Substitutions in a nanobody designed against a bacterial methyltransferase

The target is a bacterial methyltransferase: MAFGGLGVKVRALLRPSELHENPAREPSSVSLDDMKKIEHDIIRFLLPRGRLLTEGSSSREEMLCLATAVQRTNARLVGEIGFNVGFSSHAFLTAGPETHVVSFDLGEHGGTKVGKRLVDKRYPARHTLIYGDSLKTVPEFKRNNPDLRFDLVFIDGGHEYEVAKADIVNMKALCSEKTVVVIDDLTPWHSWGEGPTQAWTEAIQEGIIVQDALYIDGKPADAIKPPGKRCWALGRYIFSDSLD

The starting nanobody, numbered sequentially rather than by an antibody scheme: EVQLLESGGGLVQPGGSLRLSCAASGFTDEEYIDSWVRQAPGKGPEWVSGISNEGGWTYYADSVQGRFTISRDNSKNTLYLQMNSLRAEDTAVYYCARLPIDAGKGMPSPGYFDSRGQGTLVTVSS

The predicted pose of the binder on its target:
Amino acid sequence: MAFGGLGVKVRALLRPSELHENPAREPSSVSLDDMKKIEHDIIRFLLPRGRLLTEGSSSREEMLCLATAVQRTNARLVGEIGFNVGFSSHAFLTAGPETHVVSFDLGEHGGTKVGKRLVDKRYPARHTLIYGDSLKTVPEFKRNNPDLRFDLVFIDGGHEYEVAKADIVNMKALCSEKTVVVIDDLTPWHSWGEGPTQAWTEAIQEGIIVQDALYIDGKPADAIKPPGKRCWALGRYIFSDSLD
Amino acid sequence: EVQLLESGGGLVQPGGSLRLSCAASGFTDEEYIDSWVRQAPGKGPEWVSGISNEGGWTYYADSVQGRFTISRDNSKNTLYLQMNSLRAEDTAVYYCARLPIDAGKGMPSPGYFDSRGQGTLVTVSS
Repeated sequence: MAFGGLGVKVRALLRPSELHENPAREPSSVSLDDMKKIEHDIIRFLLPRGRLLTEGSSSREEMLCLATAVQRTNARLVGEIGFNVGFSSHAFLTAGPETHVVSFDLGEHGGTKVGKRLVDKRYPARHTLIYGDSLKTVPEFKRNNPDLRFDLVFIDGGHEYEVAKADIVNMKALCSEKTVVVIDDLTPWHSWGEGPTQAWTEAIQEGIIVQDALYIDGKPADAIKPPGKRCWALGRYIFSDSLD
Repeated sequence: EVQLLESGGGLVQPGGSLRLSCAASGFTDEEYIDSWVRQAPGKGPEWVSGISNEGGWTYYADSVQGRFTISRDNSKNTLYLQMNSLRAEDTAVYYCARLPIDAGKGMPSPGYFDSRGQGTLVTVSS
């Protein structure tokens, strides 16, 4: 399976007319306990291999927010920049049984391949992992899939300002005005949060993004400020030409 | 800082049982997984079992699943490993180690055993 070169395969796997119509069939709202069980499953699979608990994992609260967003939007296609060992992918995939996730990741850590194996074991044929530099692979994916639009995107890639800004800008081409955008790493009080925070703030100022919600450690927040271990936002791309 | 002290090892016949203890001293607010790791003569370290401090989630290597039980007594700040149906291949020095879970973006890997104790020897022989 490949999204990058074979848009026909994407349509064959995820044709909209073959996906379930959307009255909710189960009152299966995801819970924090569901995220804890997923965390347990990942840890149990990867811990004996010495690869688990590396940088880039998502917290239970963030996983719950991501899973909830899939359910509320009835997302069928999710894009994410940053896979690591798959915490966020598991959250998306457990939340929407008909959801397909496309992840973009450098693939430089051995935990990524092991994490991919677990995702595929739990959610067969519902996950695509594209290895490489997102500055190249995201535009390539757009060229190879010109009509594809994600219902939800999660931006959690490289921490340098230039990479974070390019990830925001480049992903827009794969989104619509209905796409929910989630960005991680809005913690400028940590060195790894400075780049993503600057990129997000500038995107808002430039009229690329409107921010809809902000969370610090799972609690709604009015501003990006300490203390907090994790800070993330939800928003939407702006597609209408404003007069400025 | 956390200091860990293992005890309870000894000589036991195959099929026997032992209970290992790991007394922890020091304090942390963080979520962590307390683990048992063993090292057999001439071999590298092998992770055996772990337990989270929140929620009581337990984890076992395939080689010990069904025979070993990890537990914790929070009033004594002590980790236990109940080892049943012991086999010769369980012979090793057993160590405990504490692994942080949710340290933001920088969670350590299980191969990060530098904070483990001095260990306790378990010998299983007929």

Every structure and binding outcome here comes from computation rather than experiment.

Do Trp57Tyr and Met107Tyr disrupt the binder's association with the target?

Result: No, predicted association improves, and this variant becomes the incumbent, the design to beat. In CDR2, Tyr57 still rests against target His40 but lacks tryptophan's contact with Lys37. In CDR3, position 107 trades glancing contacts with target Leu53 and Thr54 for one with Glu55. These contacts do not explain the gain.

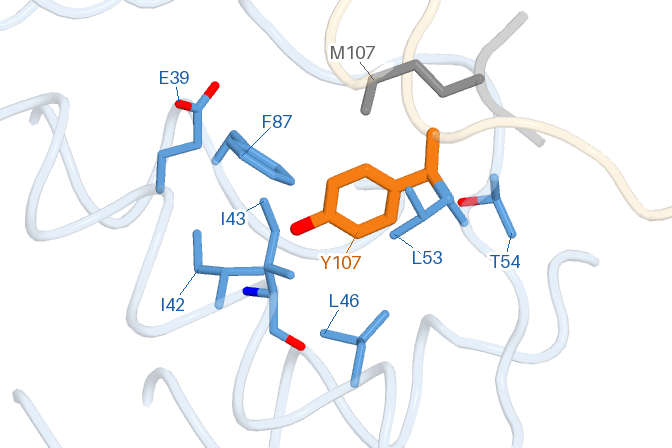
Met107Tyr near target Ile43, Leu53 and Thr54, with the old side chain gray, the new one orange and target residues blue. Here and below, any dashes link polar atoms that lie close in one sampled model; the text goes by what most predictions agree on, which may be fewer bonds.

Do Lys105Ser and Tyr107Trp hurt binding?

Result: Yes, predicted binding weakens, so the incumbent stays. Ser105 in CDR3 loses lysine's salt bridges to target Asp156 and Asp185 and its packing against Gly56 and Trp192. The binder shifts, and Trp107 meets target Ile43, Leu47, Leu52 and Leu53. This hydrophobic contact apparently cannot repay the losses.

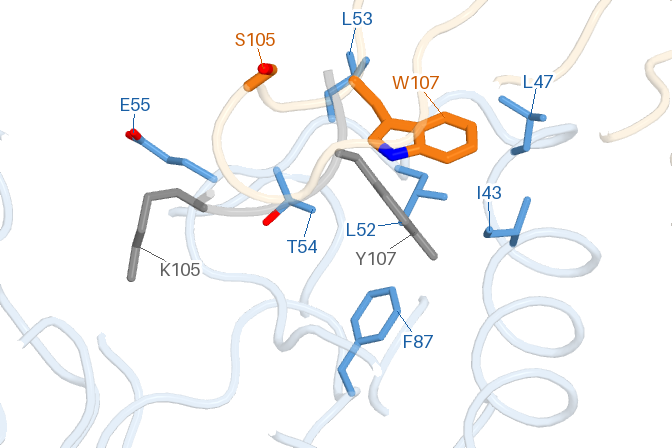
Tyr107Trp and Lys105Ser, with target Ile43, Leu47, Leu52 and Leu53.

What do Glu30Ala, Glu54Ser and Gly106Asp do to binding?

Result: They impair modelled binding and are discarded. Position 30 in CDR1 still grazes target Lys229, while Ser54 in CDR2 loses faint contacts with Lys36 and Arg60. In CDR3, Asp106 reaches target Trp192, where glycine had no stable partner. Removing acids near basic residues may cost something, as may losing glycine's flexibility.

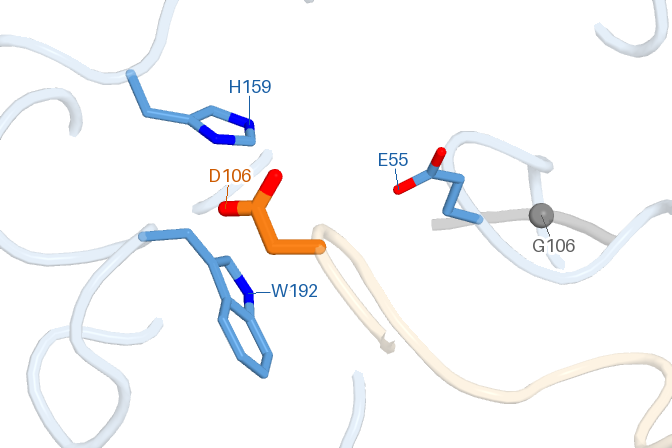
Gly106Asp near target Glu55, His159 and Trp192, with the old binder overlaid on the new pose.

Do Tyr57Val, Asp102Ser and Tyr107Leu disrupt association?

Result: Yes, predicted association suffers badly, and the incumbent stands. The variant cannot be placed reliably, so its contacts are unknown. Previously, Tyr57 lay against target His40, Tyr107 brushed Glu55, and Asp102 in CDR3 paired with Arg230. Serine cannot supply that salt bridge, one plausible cause.

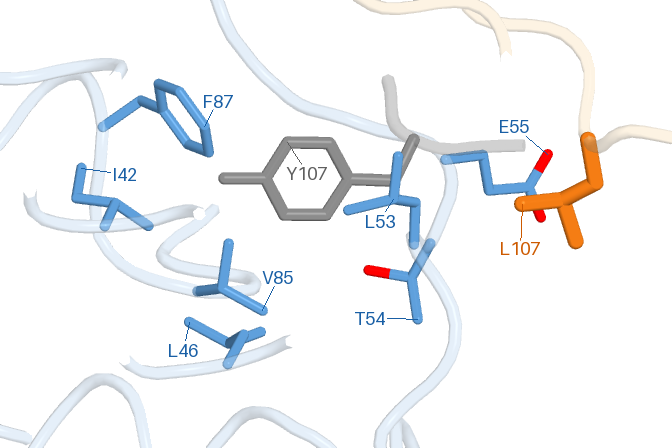
Tyr107Leu overlaid on the incumbent's pose, near target Leu53, Glu55 and Phe87.

Do Ile33Phe, Gly104Leu and Tyr107Phe hurt binding?

Result: Yes, computed binding is far worse, and none is kept. No dependable pose emerges. In the incumbent, Ile33 in CDR1 sits against target Ile43, and Gly104 in CDR3 skims Arg230. Bulkier side chains might crowd these sites.

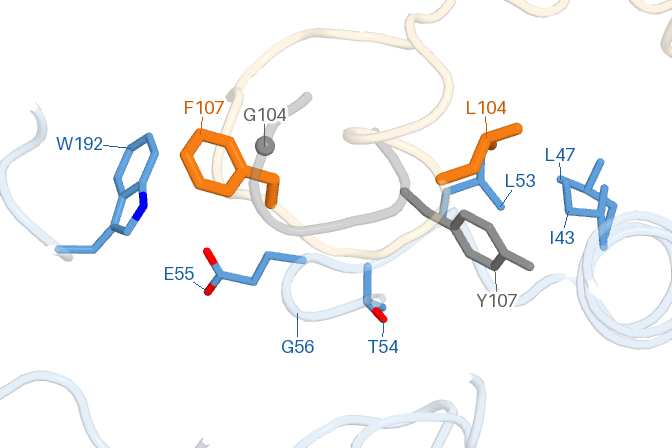
Tyr107Phe and Gly104Leu superimposed on the incumbent's pose, with target Leu53, Glu55 and Trp192.

How do Tyr57Ala and Gly106Asp affect binding?

Result: They impair predicted binding and are dropped. Ala57 loses the ring's contact with target His40. Unlike glycine, Asp106 hydrogen bonds to target Ser191 and meets Trp192, while binder Asp102 gains packing against Lys229. The aromatic ring, the glycine or both seem worth more than these additions.

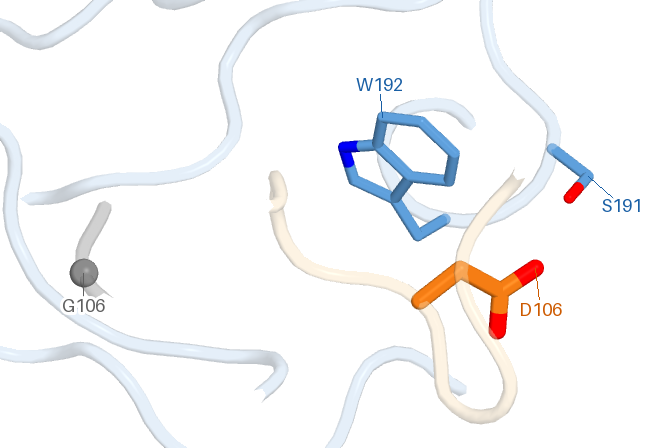
Gly106Asp beside target Ser191 and Trp192, with the old binder overlaid on the new pose.

Do Gly104Asp and Pro110Lys disrupt association?

Result: Yes, modelled association weakens, leaving the incumbent in place. Position 104 swaps a marginal contact with target Arg230 for equally faint ones with Thr54 and Lys229. Position 110, also in CDR3, grazes target Leu52 either way. The contacts offer no clear explanation.

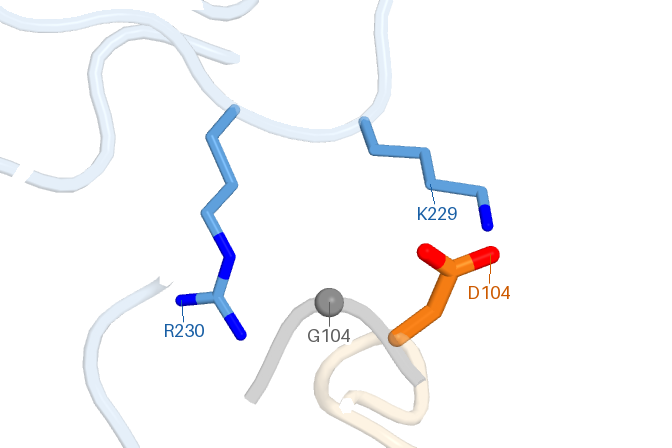
Gly104Asp beside target Lys229 and Arg230.

Do Tyr57Glu and Gly106Arg hurt binding?

Result: Yes, predicted binding falls sharply, and both are rejected. The variant's placement is too uncertain to read contacts. Glu57 removes the ring that lay against target His40, and Arg106 adds bulk and charge where glycine had no lasting contact. Either could be responsible.

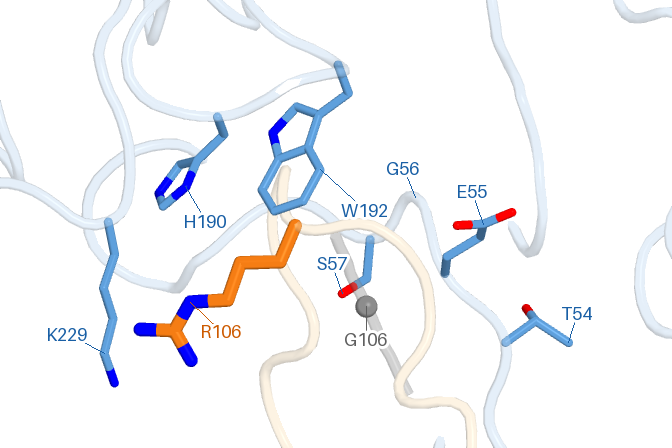
Gly106Arg overlaid on the incumbent's pose, near target Glu55, Trp192 and Lys229.

What do Tyr57Thr, Pro100Tyr and Gly106Asn do to binding?

Result: They greatly impair computed binding, so the incumbent remains. There is no trustworthy pose. Of the replaced residues, only Tyr57 steadily touched the target, at His40. Replacing proline and glycine may also reshape CDR3.

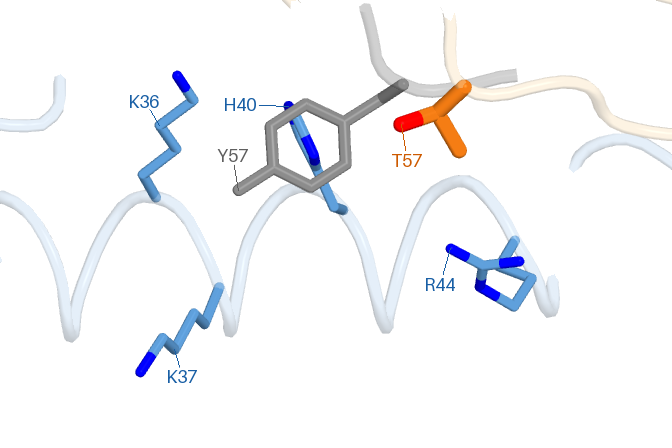
Tyr57Thr with target Lys36, Lys37, His40 and Arg44.

Do Pro100Leu and Gly104Pro disrupt association?

Result: No, association is predicted to strengthen, and both join the incumbent. Where glycine only brushed target Arg230, Pro104 nestles against Trp192 and Lys229. Position 100 still has no stable partner. Binder Leu99 gains contact with target Leu52, and binder Ala103 forms a backbone hydrogen bond with Gly56, although binder Lys105 loses its bridge to Asp156. Proline may supply nonpolar surface and a favorable bend, but neither substitution is tested alone.

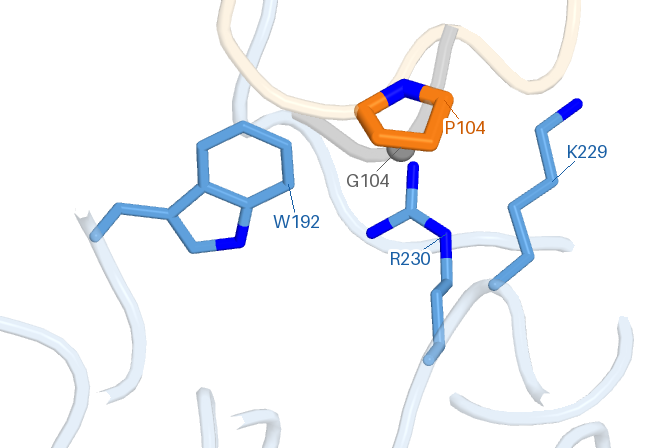
Gly104Pro with target Trp192, Lys229 and Arg230.

Do Glu54Asp, Ala103Pro and Ser109Asn hurt binding?

Result: No, they help predicted binding, and all are carried forward. Asp54 forms a salt bridge with target Lys36, whereas the incumbent's longer glutamate held no steady contact. Pro103, lacking an amide hydrogen, gives up the backbone bond to target Gly56 and lies against Thr54 and Glu55. Asn109 in CDR3 newly grazes target Leu53. Binder Asp102 and Tyr112 gain packing against target Ser59 and Gly50, respectively. Charge pairing and a stiffer loop may share the credit.

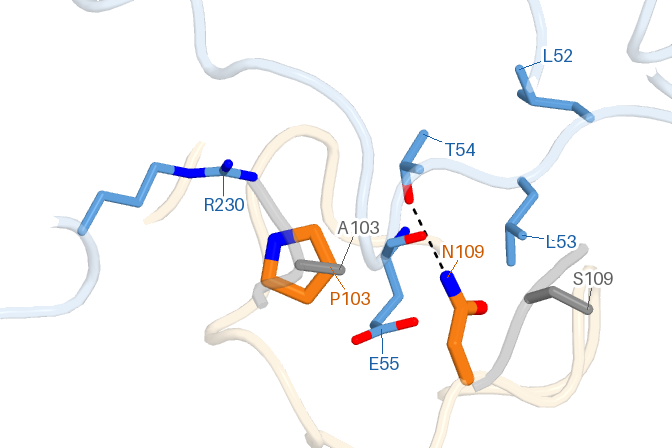
Ala103Pro and Ser109Asn, with target Leu53, Thr54 and Glu55.

How do Asp54Leu and Tyr59Phe affect binding?

Result: They severely impair modelled binding and are discarded. Leu54 loses the bridge to target Lys36. Phe59 in CDR2 still lies against target Ile43 and Arg44 but, without a hydroxyl, loses the hydrogen bond to His40. Binder Pro103 and Gly106 also lose interactions with target Glu55. New packing elsewhere apparently cannot compensate.

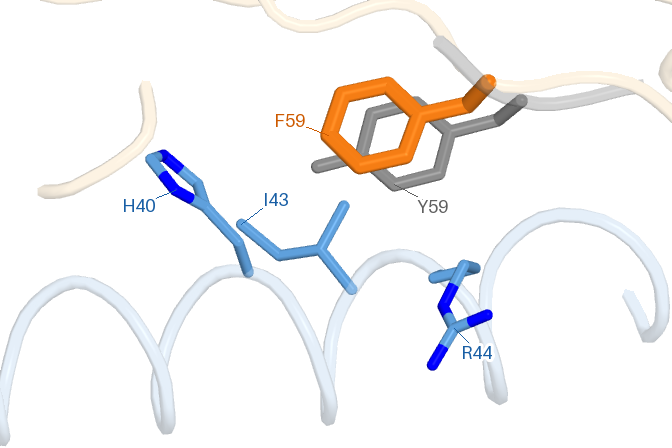
Tyr59Phe with target His40, Ile43 and Arg44.

Do Asp102Glu and Tyr107Val disrupt association?

Result: Yes, predicted association weakens, and the incumbent holds. Asp102 bridged to target Lys229 and Arg230. Glu102 loses both bridges, hydrogen bonds to the target's Arg60 backbone, and approaches Glu39 as well as the already nearby Glu61. Val107, like tyrosine, only skims target Glu55. The longer acid seems to misplace its charge, and binder Leu100 and Pro103 lose contacts too.

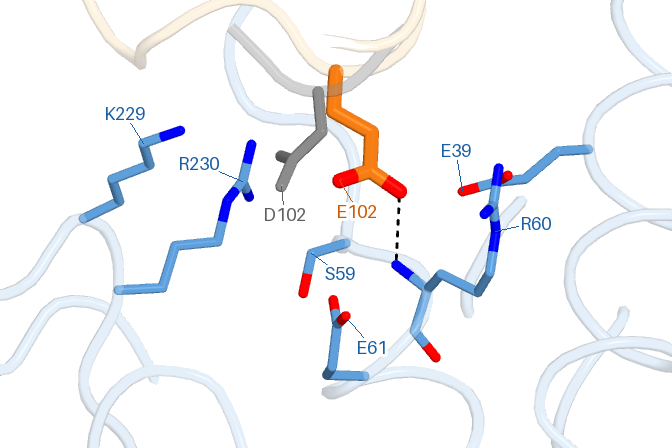
Asp102Glu among target Glu39, Glu61, Lys229 and Arg230.

Do Glu31Asp, Pro103Asn and Tyr112Asp hurt binding?

Result: No, computed binding is essentially unchanged, and the incumbent is retained. Asp31 in CDR1 preserves the salt bridge to target Arg60. Asn103 replaces proline's packing with backbone hydrogen bonds to target Gly56 and Ser57, while Asp112 in CDR3 loses touch with Gly50. Elsewhere, bridges to target Lys229 and Asp185 disappear as packing against Lys229 and Glu39 appears. Gains and losses seem to cancel.

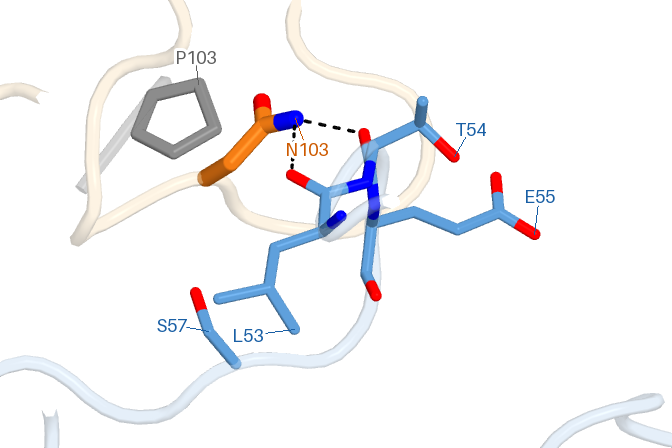
Pro103Asn with target Thr54, Glu55 and Ser57.

What do Ile101Leu and Pro110Val do to binding?

Result: They impair predicted binding and are dropped. Position 101 in CDR3 still meets target Ile43, and position 110 has no steady contact either way. However, binder Leu100 and Pro103 lose interactions with target Thr54, and Gly106 loses its hydrogen bond to Glu55, suggesting an altered loop shape.

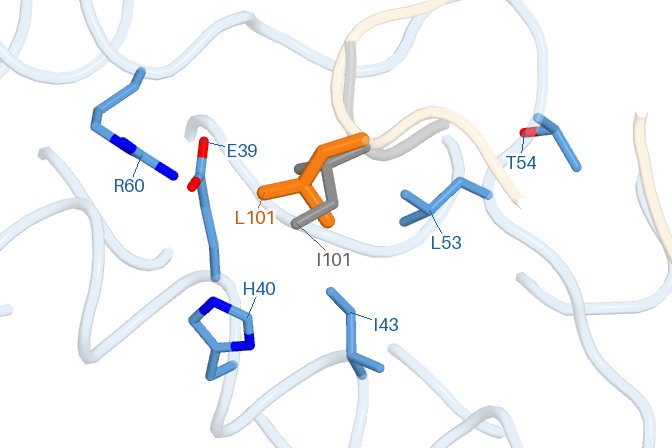
Ile101Leu near target His40, Ile43 and Thr54.

Do Asp102Ser and Gly106Ile disrupt association?

Result: Yes, modelled association is far weaker, and neither is kept. Ser102 merely brushes target Arg230, forfeiting both of aspartate's salt bridges. Ile106 grazes target Glu55 without glycine's backbone hydrogen bond. Lost charge and a more restricted backbone may both contribute.

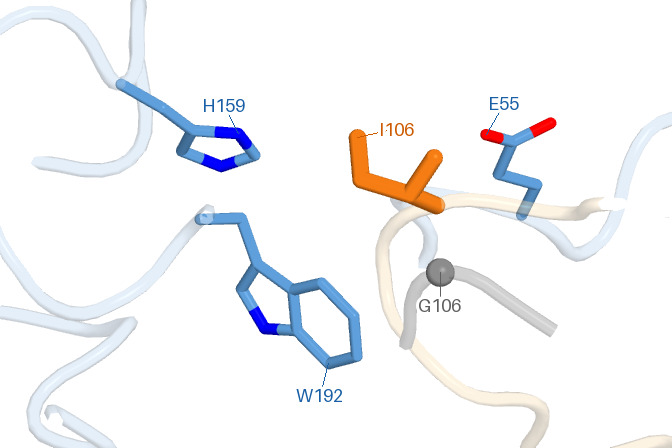
Gly106Ile with target Glu55, His159 and Trp192.

Do Glu31Ala, Asp102Leu and Gly106Tyr hurt binding?

Result: Yes, predicted binding drops steeply, and the incumbent stays. The binder shifts, and Ala31 loses the bridge to target Arg60, which binder Glu30 takes over at the expense of Lys229. Leu102 exchanges salt bridges for packing against target Ile43 and Phe87. Tyr106 trades the bond to target Glu55 for contacts with Gly56, His159 and Trp192. Added bulk appears a poor replacement for charge pairing.

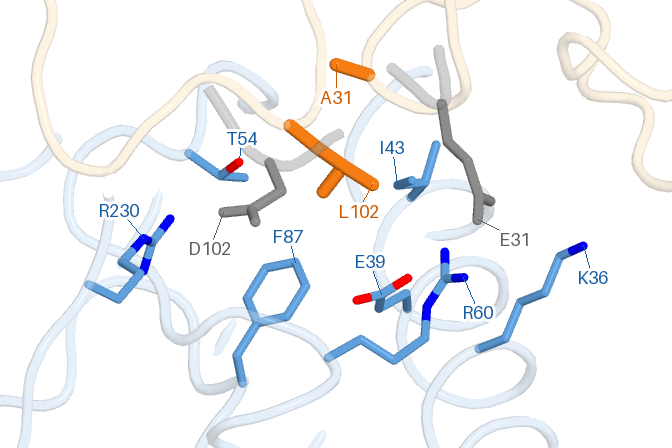
Asp102Leu and Glu31Ala, with target Ile43, Arg60, Phe87 and Arg230.

The best design carries Glu54Asp, Trp57Tyr, Pro100Leu, Ala103Pro, Gly104Pro, Met107Tyr and Ser109Asn. It is predicted to bind far better than the start, with moderate confidence in its interface.

Its sequence is: EVQLLESGGGLVQPGGSLRLSCAASGFTDEEYIDSWVRQAPGKGPEWVSGISNDGGYTYYADSVQGRFTISRDNSKNTLYLQMNSLRAEDTAVYYCARLLIDPPKGYPNPGYFDSRGQGTLVTVSS

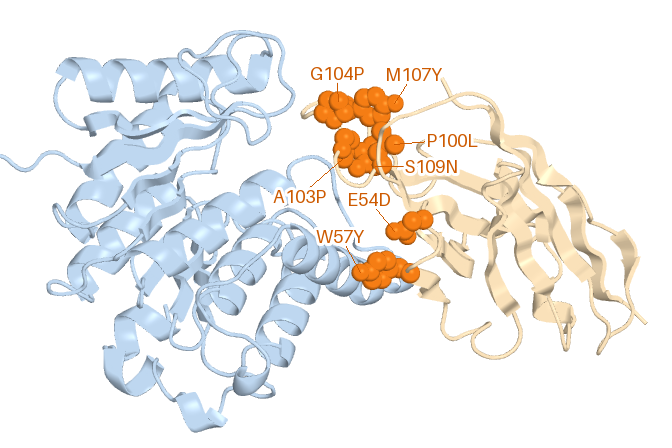
The final complex, with the target pale blue, the binder pale orange and side chains that differ from the start as orange spheres.

The predictions favor acids at binder positions 30, 31, 54 and 102, facing target Lys229, Arg60, Lys36 and Arg230, respectively. Aspartate appears preferable at 54 and 102, while either acid seems tolerated at 31. Binder Lys105 supplies the opposite charge for target Asp185. Along the target helix bearing His40, Ile43 and Leu47, the favored binder presents tyrosines at 57 and 59, plus hydrophobic Ile33, Trp47 and Ile101. Its CDR3 follows target Thr54 and Glu55, with prolines at 103 and 104 and glycine at 106, though 103 may also accept asparagine.

The predictions disfavor neutralizing the charged positions, lengthening Asp102, removing the ring at 57 or the hydroxyl at 59, and replacing Gly106. Because every variant combines substitutions, these preferences for individual positions remain inferences.